Interviewer: What surface does this binder cover?

Designer: A mostly helical patch on a GIY-YIG nuclease family protein from Hyphobacterium sp. CCMP332, where aromatic and aliphatic side chains lie among charged ones. The binder is an 84-residue miniprotein that meets it with two helices. All the structures and outcomes we discuss are computed, not measured.

Interviewer: Here is the target sequence: MSKRYPCIAVYMMASRKNGPIYIGVTNDLVRRVHEHQEQLRTGFTSKYNCKSLVWYEIHDLMSAAIQRERRLKHWLRYWKIELIERRNPDWRDLSETLWHN

And the starting binder: DEEEEEEEDEKLKDKMMDRLQPMHRKLMKLLKTADGSERRRIKELKEEILDFAFALMDSPNAREYIDEIKALAKKFKAVAKAAQ

A model of the two together, with the target as the first chain:
């Protein structure tokens, strides 16, 4: 397959349904999610042990992604949960689908 | 230009979202003590605000939602006053 291009994305990680939510932004979603999962074993950097990718949104521009992340971090927890559950009601780990390419 | 216009629309969207969240939070608080038809009205408006927020978030043009958010704010004031 041809060379894969990194994806700019805003994303949410969680350890379980209705658990603590981590929100981040990245210029390479696949790499960043892998780093989160690898760092879980080695340090205190994963404050809530959030290993499952439960939601993400692809963006064309990093500036748009950063503004979106800032907005989402400001949201009520209830709104973040609704955002996740509209696309992923069971909070499944979506990272497995990222590796199809 | 087109890029600057998109940034102004995103700022308007942020202001509108900031206006909706306090209304939703207040309605959630009022539900703790409401019953009967008052509880139903609060629940319906709470869900209407959430649906509006998601539609606005996905919209390419926040300006088209200005009249609707004004109507929601008017409904909110009436529902909150009646619950007090």
């Amino acid at each position: 397959m041809s060379k894969r291009y990194p994806c700019i994305a805003v994303y949410m990680m969680a350890s379980r349904k209705n658990g603590p939510i981590y929100i981040g932004v990245t210029n390479d979603l696949v790499r960043r999610v892998h780093e989160h999962q690898e760092q879980l074993r080695t340090g205190f950097t994963s404050k809530y042990n959030c290993k499952s990718l439960v939601w993400y949104e692809i963006h064309d521009l990093m500036s748009a992604a950063i503004q979106r992340e800032r907005r989402l971090k400001h949201w009520l927890r209830y709104w973040k949960i609704e955002l996740i559950e509209r696309r992923n009601p069971d909070w499944r780990d979506l990272s497995e689908t990222l590796w199809h390419n | 230009d087109e890029e600057e216009e998109e940034e102004e629309d995103e700022k308007l969207k942020d202001k509108m979202m900031d206006r909706l969240q306090p209304m939703h939070r207040k309605l959630m608080k009022l539900l703790k003590t409401a019953d009967g038809s008052e509880r139903r009205r609060i629940k319906e408006l709470k869900e209407e605000i959430l649906d509006f927020a998601f539609a606005l978030m996905d919209s390419p043009n926040a300006r088209e939602y200005i009249d609707e958010i004004k109507a929601l704010a008017k409904k909110f004031k009436a529902v909150a006053k009646a619950a007090q």

Each variant mutates the reference, meaning the best binder so far, and is compared with it. In helix 1, binder Glu10 forms a salt bridge with target Arg71. Briefly, what does glutamate 10 to valine do to binding?

Designer: Impairs it, by prediction. No reliable pose emerges, so I can only infer that a short, nonpolar side chain suits the arginine's surroundings poorly.

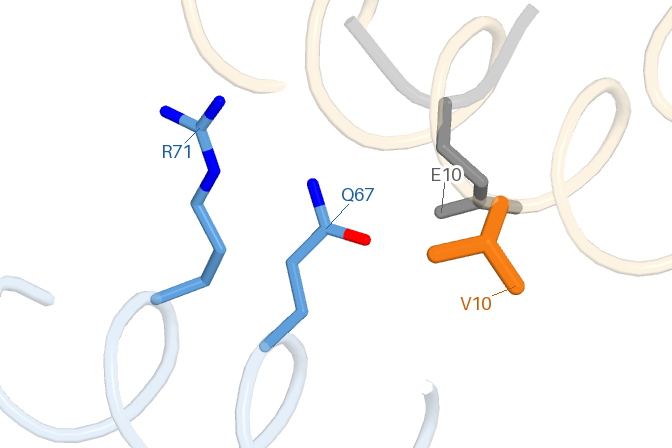
Glutamate 10 to valine near target Gln67 and Arg71, with the old side chain gray, the new one orange and target residues blue. The close-ups each come from a single predicted structure, whose polar contacts are dashed; a bond that most other predictions lack is treated as absent in the text.

Interviewer: Binder Met17, in helix 1, rests against target Trp75 and Trp79. Would methionine 17 to aspartate tighten or loosen the grip?

Designer: Tighten it, in the model, so this becomes the reference. Asp17 touches target Arg71 and Trp75, forming a salt bridge with the first and a hydrogen bond with the second. Reaching Arg71 may be the benefit, though binder Glu3 and Glu7 also pick up target Leu61 and Ser63, respectively.

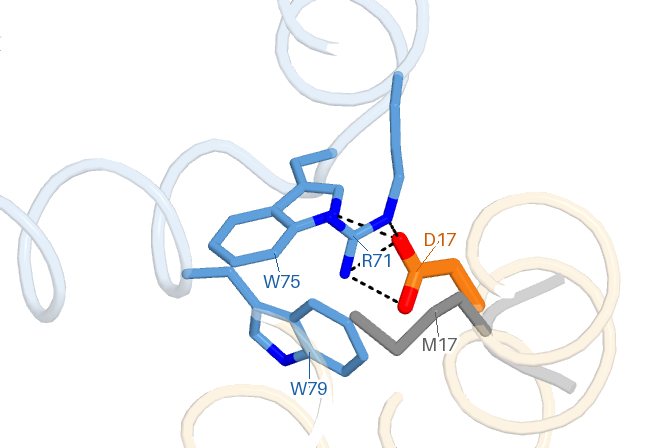
Methionine 17 to aspartate, with target Arg71, Trp75 and Trp79.

Interviewer: In helix 2, binder Lys46 only grazes target Tyr78. Should the lysine 46 to serine variant bind worse than the reference?

Designer: No, it is predicted to bind about the same, and lysine stays. Serine makes no lasting contact, and some packing elsewhere goes, including binder Asp17 against target Arg71. The lysine's light touch apparently adds little here.

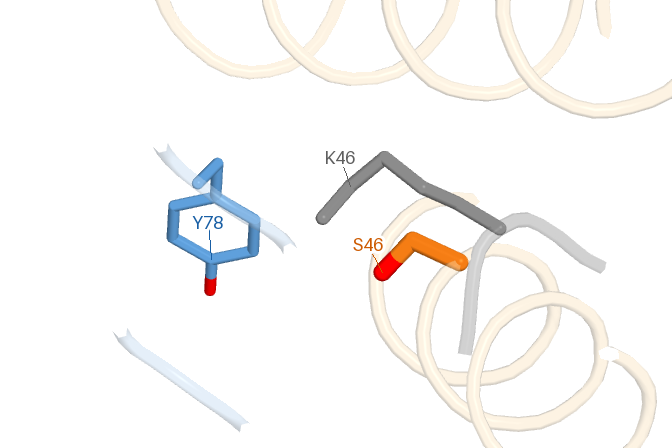
Lysine 46 to serine, beside target Tyr78.

Interviewer: Binder Asp17 engages target Arg71 and Trp75. I wonder whether aspartate 17 to tryptophan makes a weaker binder.

Designer: Not weaker, just equivalent in the predictions, so aspartate remains. Tryptophan lies against target Arg71, Trp75 and Trp79, and broader packing may offset the lost polar bonds. Both residues reach Arg71, which methionine does not.

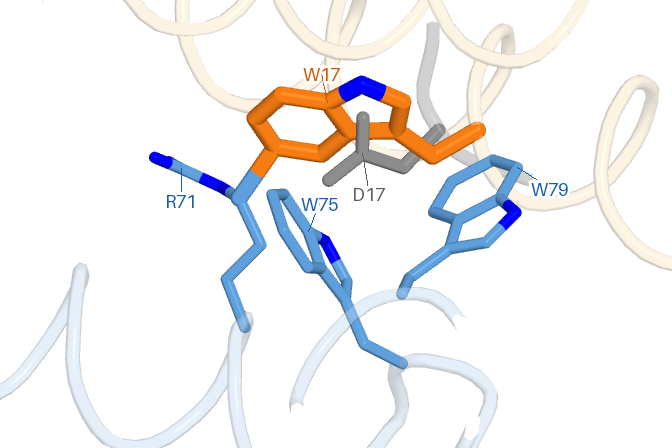
Aspartate 17 to tryptophan, with target Arg71, Trp75 and Trp79.

Interviewer: Binder Ala53, in helix 2, sits against target Trp79. Is alanine 53 to aspartate likely to strengthen binding?

Designer: No, it is expected to weaken it. The variant has no trustworthy pose to inspect, but pressing a charged group against an aromatic ring, away from water, is plausibly costly.

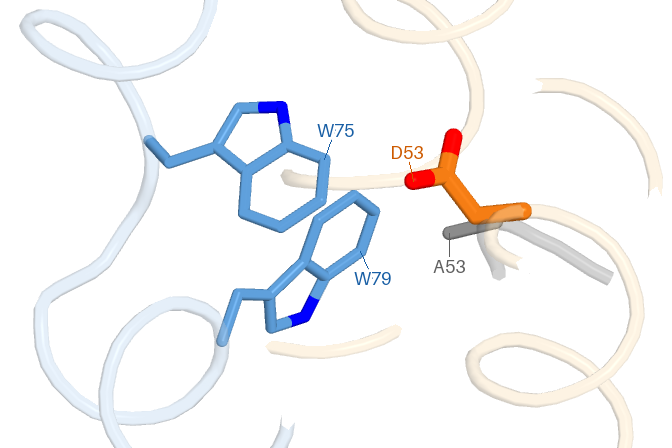
Alanine 53 to aspartate, near target Trp75 and Trp79.

Interviewer: Next door, binder Phe54 touches target Trp75, Glu82, Leu83 and Arg86. With phenylalanine 54 to leucine, what happens to binding?

Designer: Predicted binding decreases. Leucine keeps only Trp75 and Leu83, and the binder shifts. New contacts, including a salt bridge from binder Lys46 to target Glu82, do not compensate. Leucine probably cannot span the surface that the ring covers.

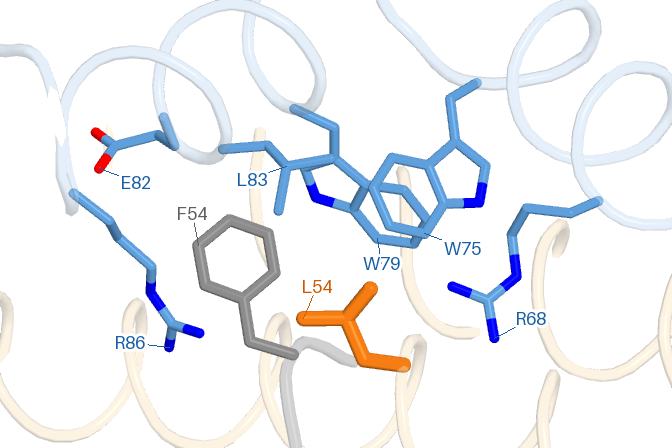
Phenylalanine 54 to leucine, among target Trp75, Glu82, Leu83 and Arg86.

Interviewer: Binder His24, in helix 1, contacts target Leu76, Tyr78 and Trp79. In brief, how does histidine 24 to serine affect binding?

Designer: Improves it, as computed, and serine joins Asp17 in the reference. Ser24 touches and hydrogen-bonds to target Trp79. Binder Met28 and Lys46 engage target Tyr78, and binder Asp14 pairs with target Arg70, while the contacts with target Leu61 and Ser63 disappear. The gain may come from this wider resettling.

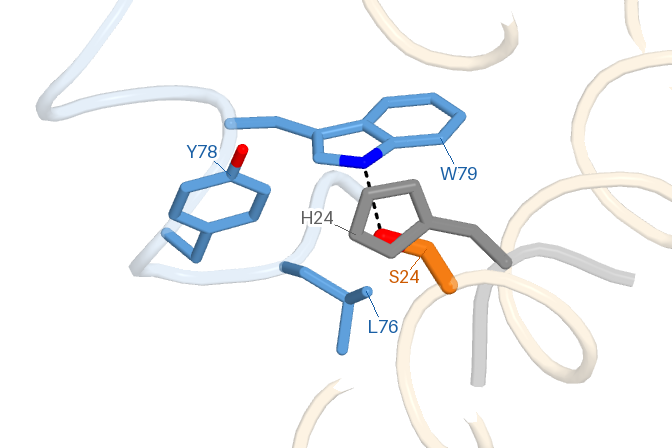
Histidine 24 to serine, with target Leu76, Tyr78 and Trp79.

Interviewer: One turn away, binder Leu20 leans on target Trp79. Would leucine 20 to tyrosine tighten or loosen the hold?

Designer: Loosen it, the prediction says. Tyrosine still meets Trp79, so the contacts don't explain the loss. Its larger, stiffer side chain may fit less comfortably.

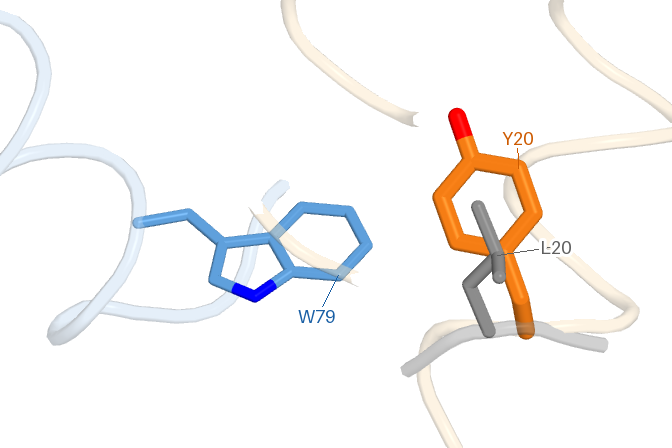
Leucine 20 to tyrosine, beside target Trp79.

Interviewer: Binder Asp18, in helix 1, has no consistent contact with the target. Should the aspartate 18 to leucine variant bind worse?

Designer: No, modelled binding is about that of the reference, which stands. Leucine finds no regular partner either, which probably explains why such different chemistry is tolerated.

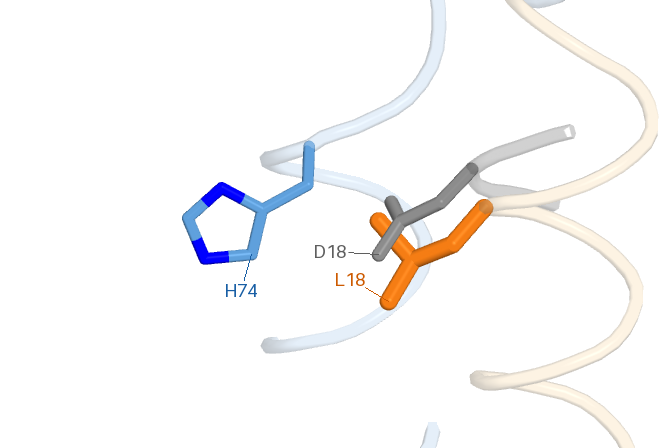
Aspartate 18 to leucine, with target His74.

Interviewer: Binder Leu50, in helix 2, lies against target Trp79 and Glu82. Might you tell me whether leucine 50 to asparagine makes a weaker binder?

Designer: Yes, a far weaker one, by prediction. Asparagine hydrogen-bonds to Glu82 but leaves Trp79. The hydrogen bonds from binder Ser24 to target Trp79 and binder Lys46 to target Tyr78 also go. A nonpolar side chain here seems to support the neighbouring contacts.

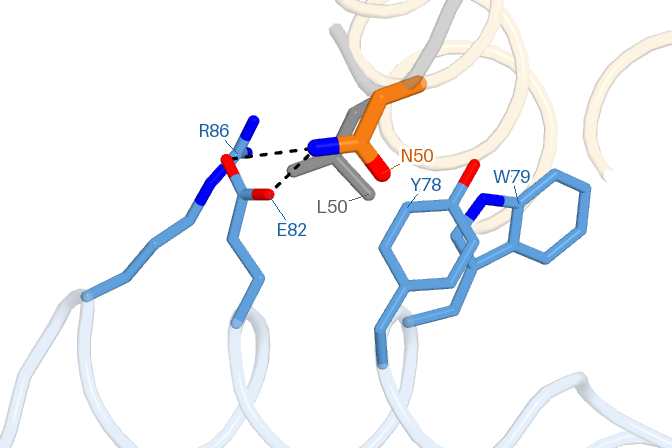
Leucine 50 to asparagine, among target Tyr78, Trp79, Glu82 and Arg86.

Interviewer: In helix 1, binder Lys13 rests on target Arg71. Is lysine 13 to glutamate likely to strengthen binding?

Designer: No, it is predicted to be neutral, so it isn't kept. Glutamate still touches Arg71, and binder Asp17 gains packing there, but binder Glu10 and Asp14 lose their salt bridges to it. Another acid may merely compete for the same arginine.

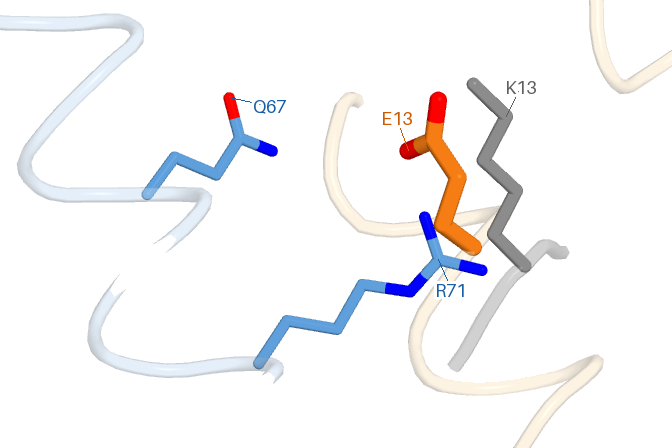
Lysine 13 to glutamate, near target Gln67 and Arg71.

Interviewer: Binder Ser24 touches and hydrogen-bonds to target Trp79. Suppose the mutation is serine 24 to proline. What happens to binding?

Designer: Computed binding falls sharply. Proline contacts target Tyr78 and Trp79 without serine's hydrogen bond, and binder Lys46 loses its packing on Tyr78. Proline lacks a backbone amide hydrogen, so it probably disturbs helix 1.

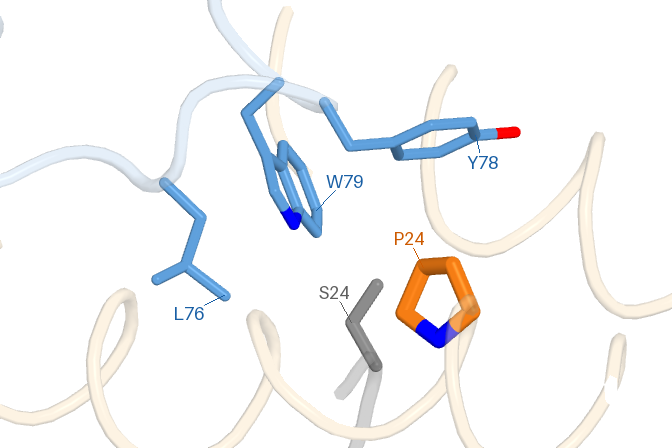
Serine 24 to proline, with target Leu76, Tyr78 and Trp79.

Interviewer: Back to binder Phe54, against target Trp75, Glu82, Leu83 and Arg86. Briefly, phenylalanine 54 to tryptophan and binding?

Designer: Impairs it, in the model. Tryptophan keeps Trp75 and Leu83 but trades Glu82 and Arg86 for target Trp55 and Glu57. Leucine loses the same partners, suggesting that phenylalanine's particular shape matters.

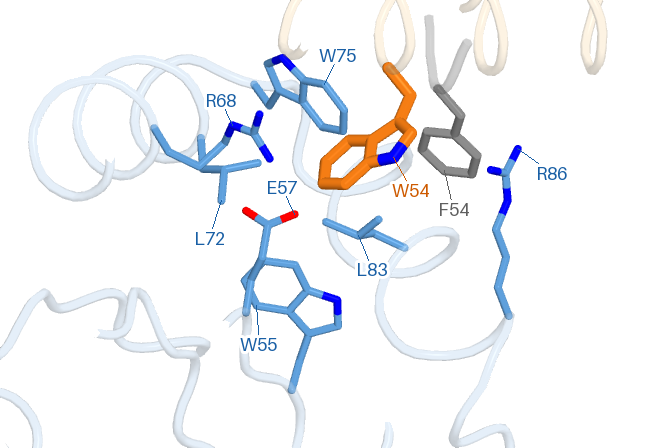
Phenylalanine 54 to tryptophan, among target Trp55, Glu57, Trp75, Leu83 and Arg86.

Interviewer: Binder Ala53 has its methyl group by target Trp79. Would alanine 53 to lysine tighten or loosen the grip?

Designer: Loosen it greatly, as modelled. Lysine reaches target Trp75 as well as Trp79, but binder Gln21 loses Trp75, and binder Lys46 its hydrogen bond to target Tyr78. With either charge disfavored, this spot likely suits something small and nonpolar.

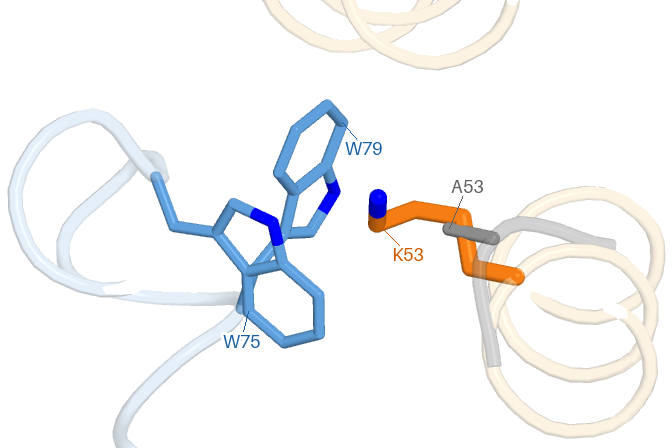
Alanine 53 to lysine, near target Trp75 and Trp79.

Interviewer: Binder Leu50 contacts target Trp79 and Glu82. Should the leucine 50 to glycine variant bind worse than the reference?

Designer: Yes, it is predicted to be far worse. Glycine scarcely reaches Trp79, and the same neighbouring hydrogen bonds vanish as with asparagine. Removing the side chain probably leaves a gap, and glycine may also destabilize the helix.

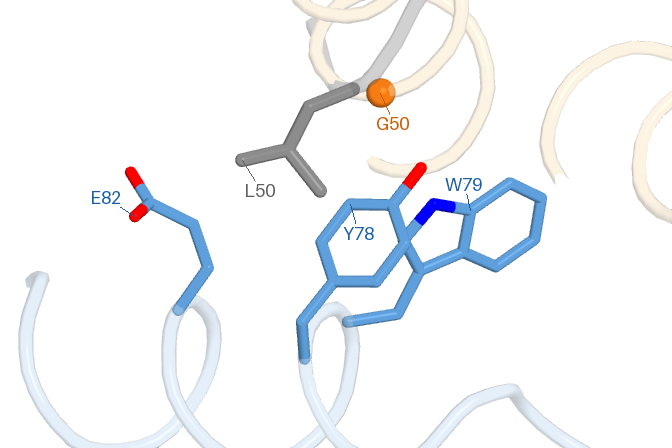
Leucine 50 to glycine, with target Tyr78, Trp79 and Glu82.

Interviewer: Given binder Ser24's hydrogen bond to target Trp79, I wonder whether serine 24 to phenylalanine makes a weaker binder.

Designer: Not weaker, just comparable by prediction, and serine stays. The ring spreads over target Leu76, Tyr78 and Trp79, perhaps replacing the hydrogen bond with packing. So small size alone cannot explain serine's advantage over histidine.

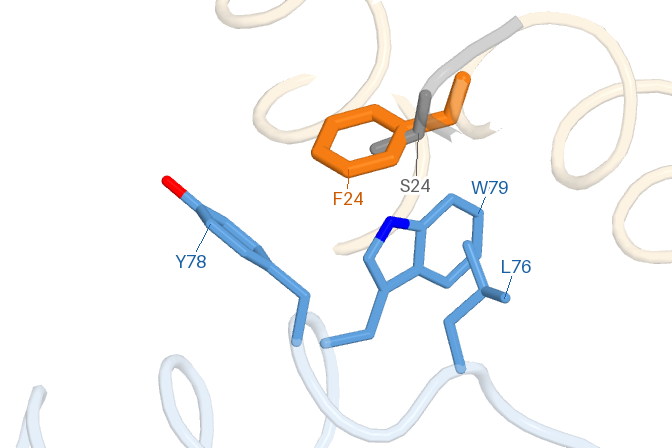
Serine 24 to phenylalanine, with target Leu76, Tyr78 and Trp79.

Interviewer: Again take binder Leu50, on target Trp79 and Glu82. Is leucine 50 to valine likely to strengthen binding?

Designer: Yes, that is the prediction, and this variant becomes the reference. Valine keeps Glu82 and meets target Tyr78 instead of Trp79, while binder Arg25 gains contact with target Leu76. Alongside asparagine and glycine, this suggests that nonpolar bulk matters more here than touching Trp79 itself.

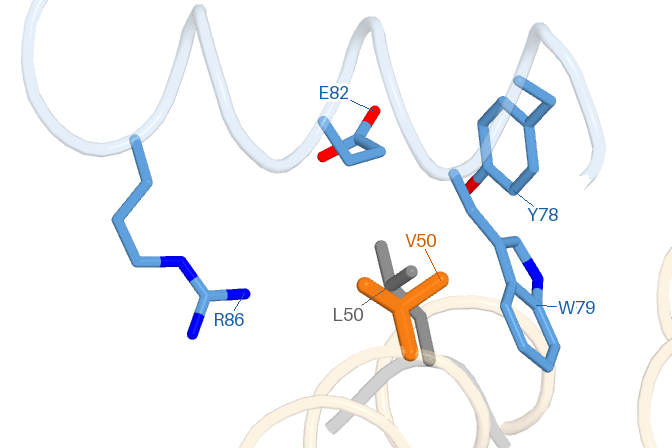
Leucine 50 to valine, among target Tyr78, Trp79, Glu82 and Arg86.

Interviewer: Binder Gln21, in helix 1, touches target Trp75, Leu76 and Trp79 and hydrogen-bonds to Leu76's backbone. What happens to binding with glutamine 21 to methionine?

Designer: Predicted binding drops steeply. Methionine touches only target Tyr78, the binder moves, and binder Glu10 and Asp14 lose salt bridges to target Arg71 and Arg70, respectively. Glutamine's amide probably holds the helix in register through that backbone bond, which methionine's side chain cannot reproduce.

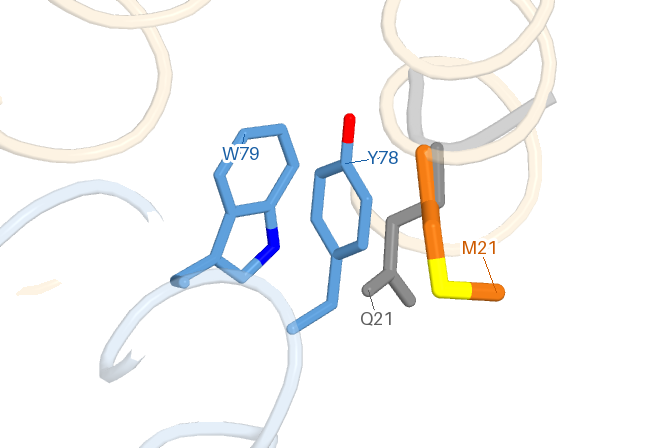
Glutamine 21 to methionine near target Tyr78 and Trp79, with the old binder laid onto the new pose.

Interviewer: Binder Glu10 now touches target Gln67 and has a salt bridge and a backbone hydrogen bond with target Arg71. In short, glutamate 10 to aspartate and binding?

Designer: No appreciable effect is predicted, so glutamate stays. Aspartate keeps both links to Arg71 and hydrogen-bonds to Gln67. Unlike valine, it preserves the acidic character, which seems to matter more than length.

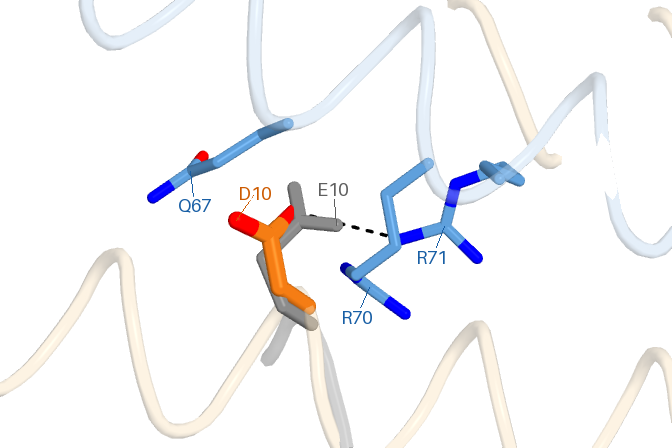
Glutamate 10 to aspartate, near target Gln67, Arg70 and Arg71.

Interviewer: Which design comes out best overall?

Designer: The one combining methionine 17 to aspartate, histidine 24 to serine and leucine 50 to valine. It is predicted to bind far better than the start, with a confidently modelled interface.

Its sequence is: DEEEEEEEDEKLKDKMDDRLQPMSRKLMKLLKTADGSERRRIKELKEEIVDFAFALMDSPNAREYIDEIKALAKKFKAVAKAAQ

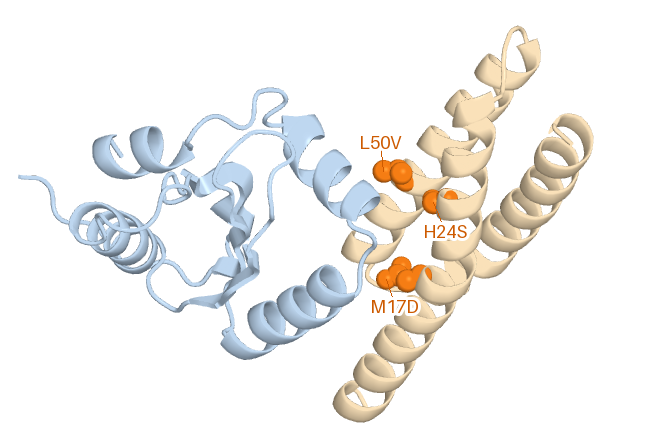
The final complex, with the target pale blue, the binder pale orange and side chains that differ from the start as orange spheres.

Interviewer: So what does this target want from a binder?

Designer: The predictions favor a close fit around target Trp75, Tyr78 and Trp79. On binder helix 1, that means glutamine at 21 to bond with the target backbone, leucine over tyrosine at 20, and serine or phenylalanine at 24. Position 17 does best with aspartate or tryptophan, both reaching target Arg71. An acid is favored at 10, although its salt bridge to that arginine is not always essential. On helix 2, the preferences are compact, nonpolar valine at 50, small alanine at 53 and phenylalanine at 54.

The mutations at binder positions 13, 18 and 46 make little computed difference. The predictions argue against valine at 10, aspartate at 53 and resizing the side chain at 54, and most strongly against methionine at 21, proline at 24, asparagine or glycine at 50, and lysine at 53.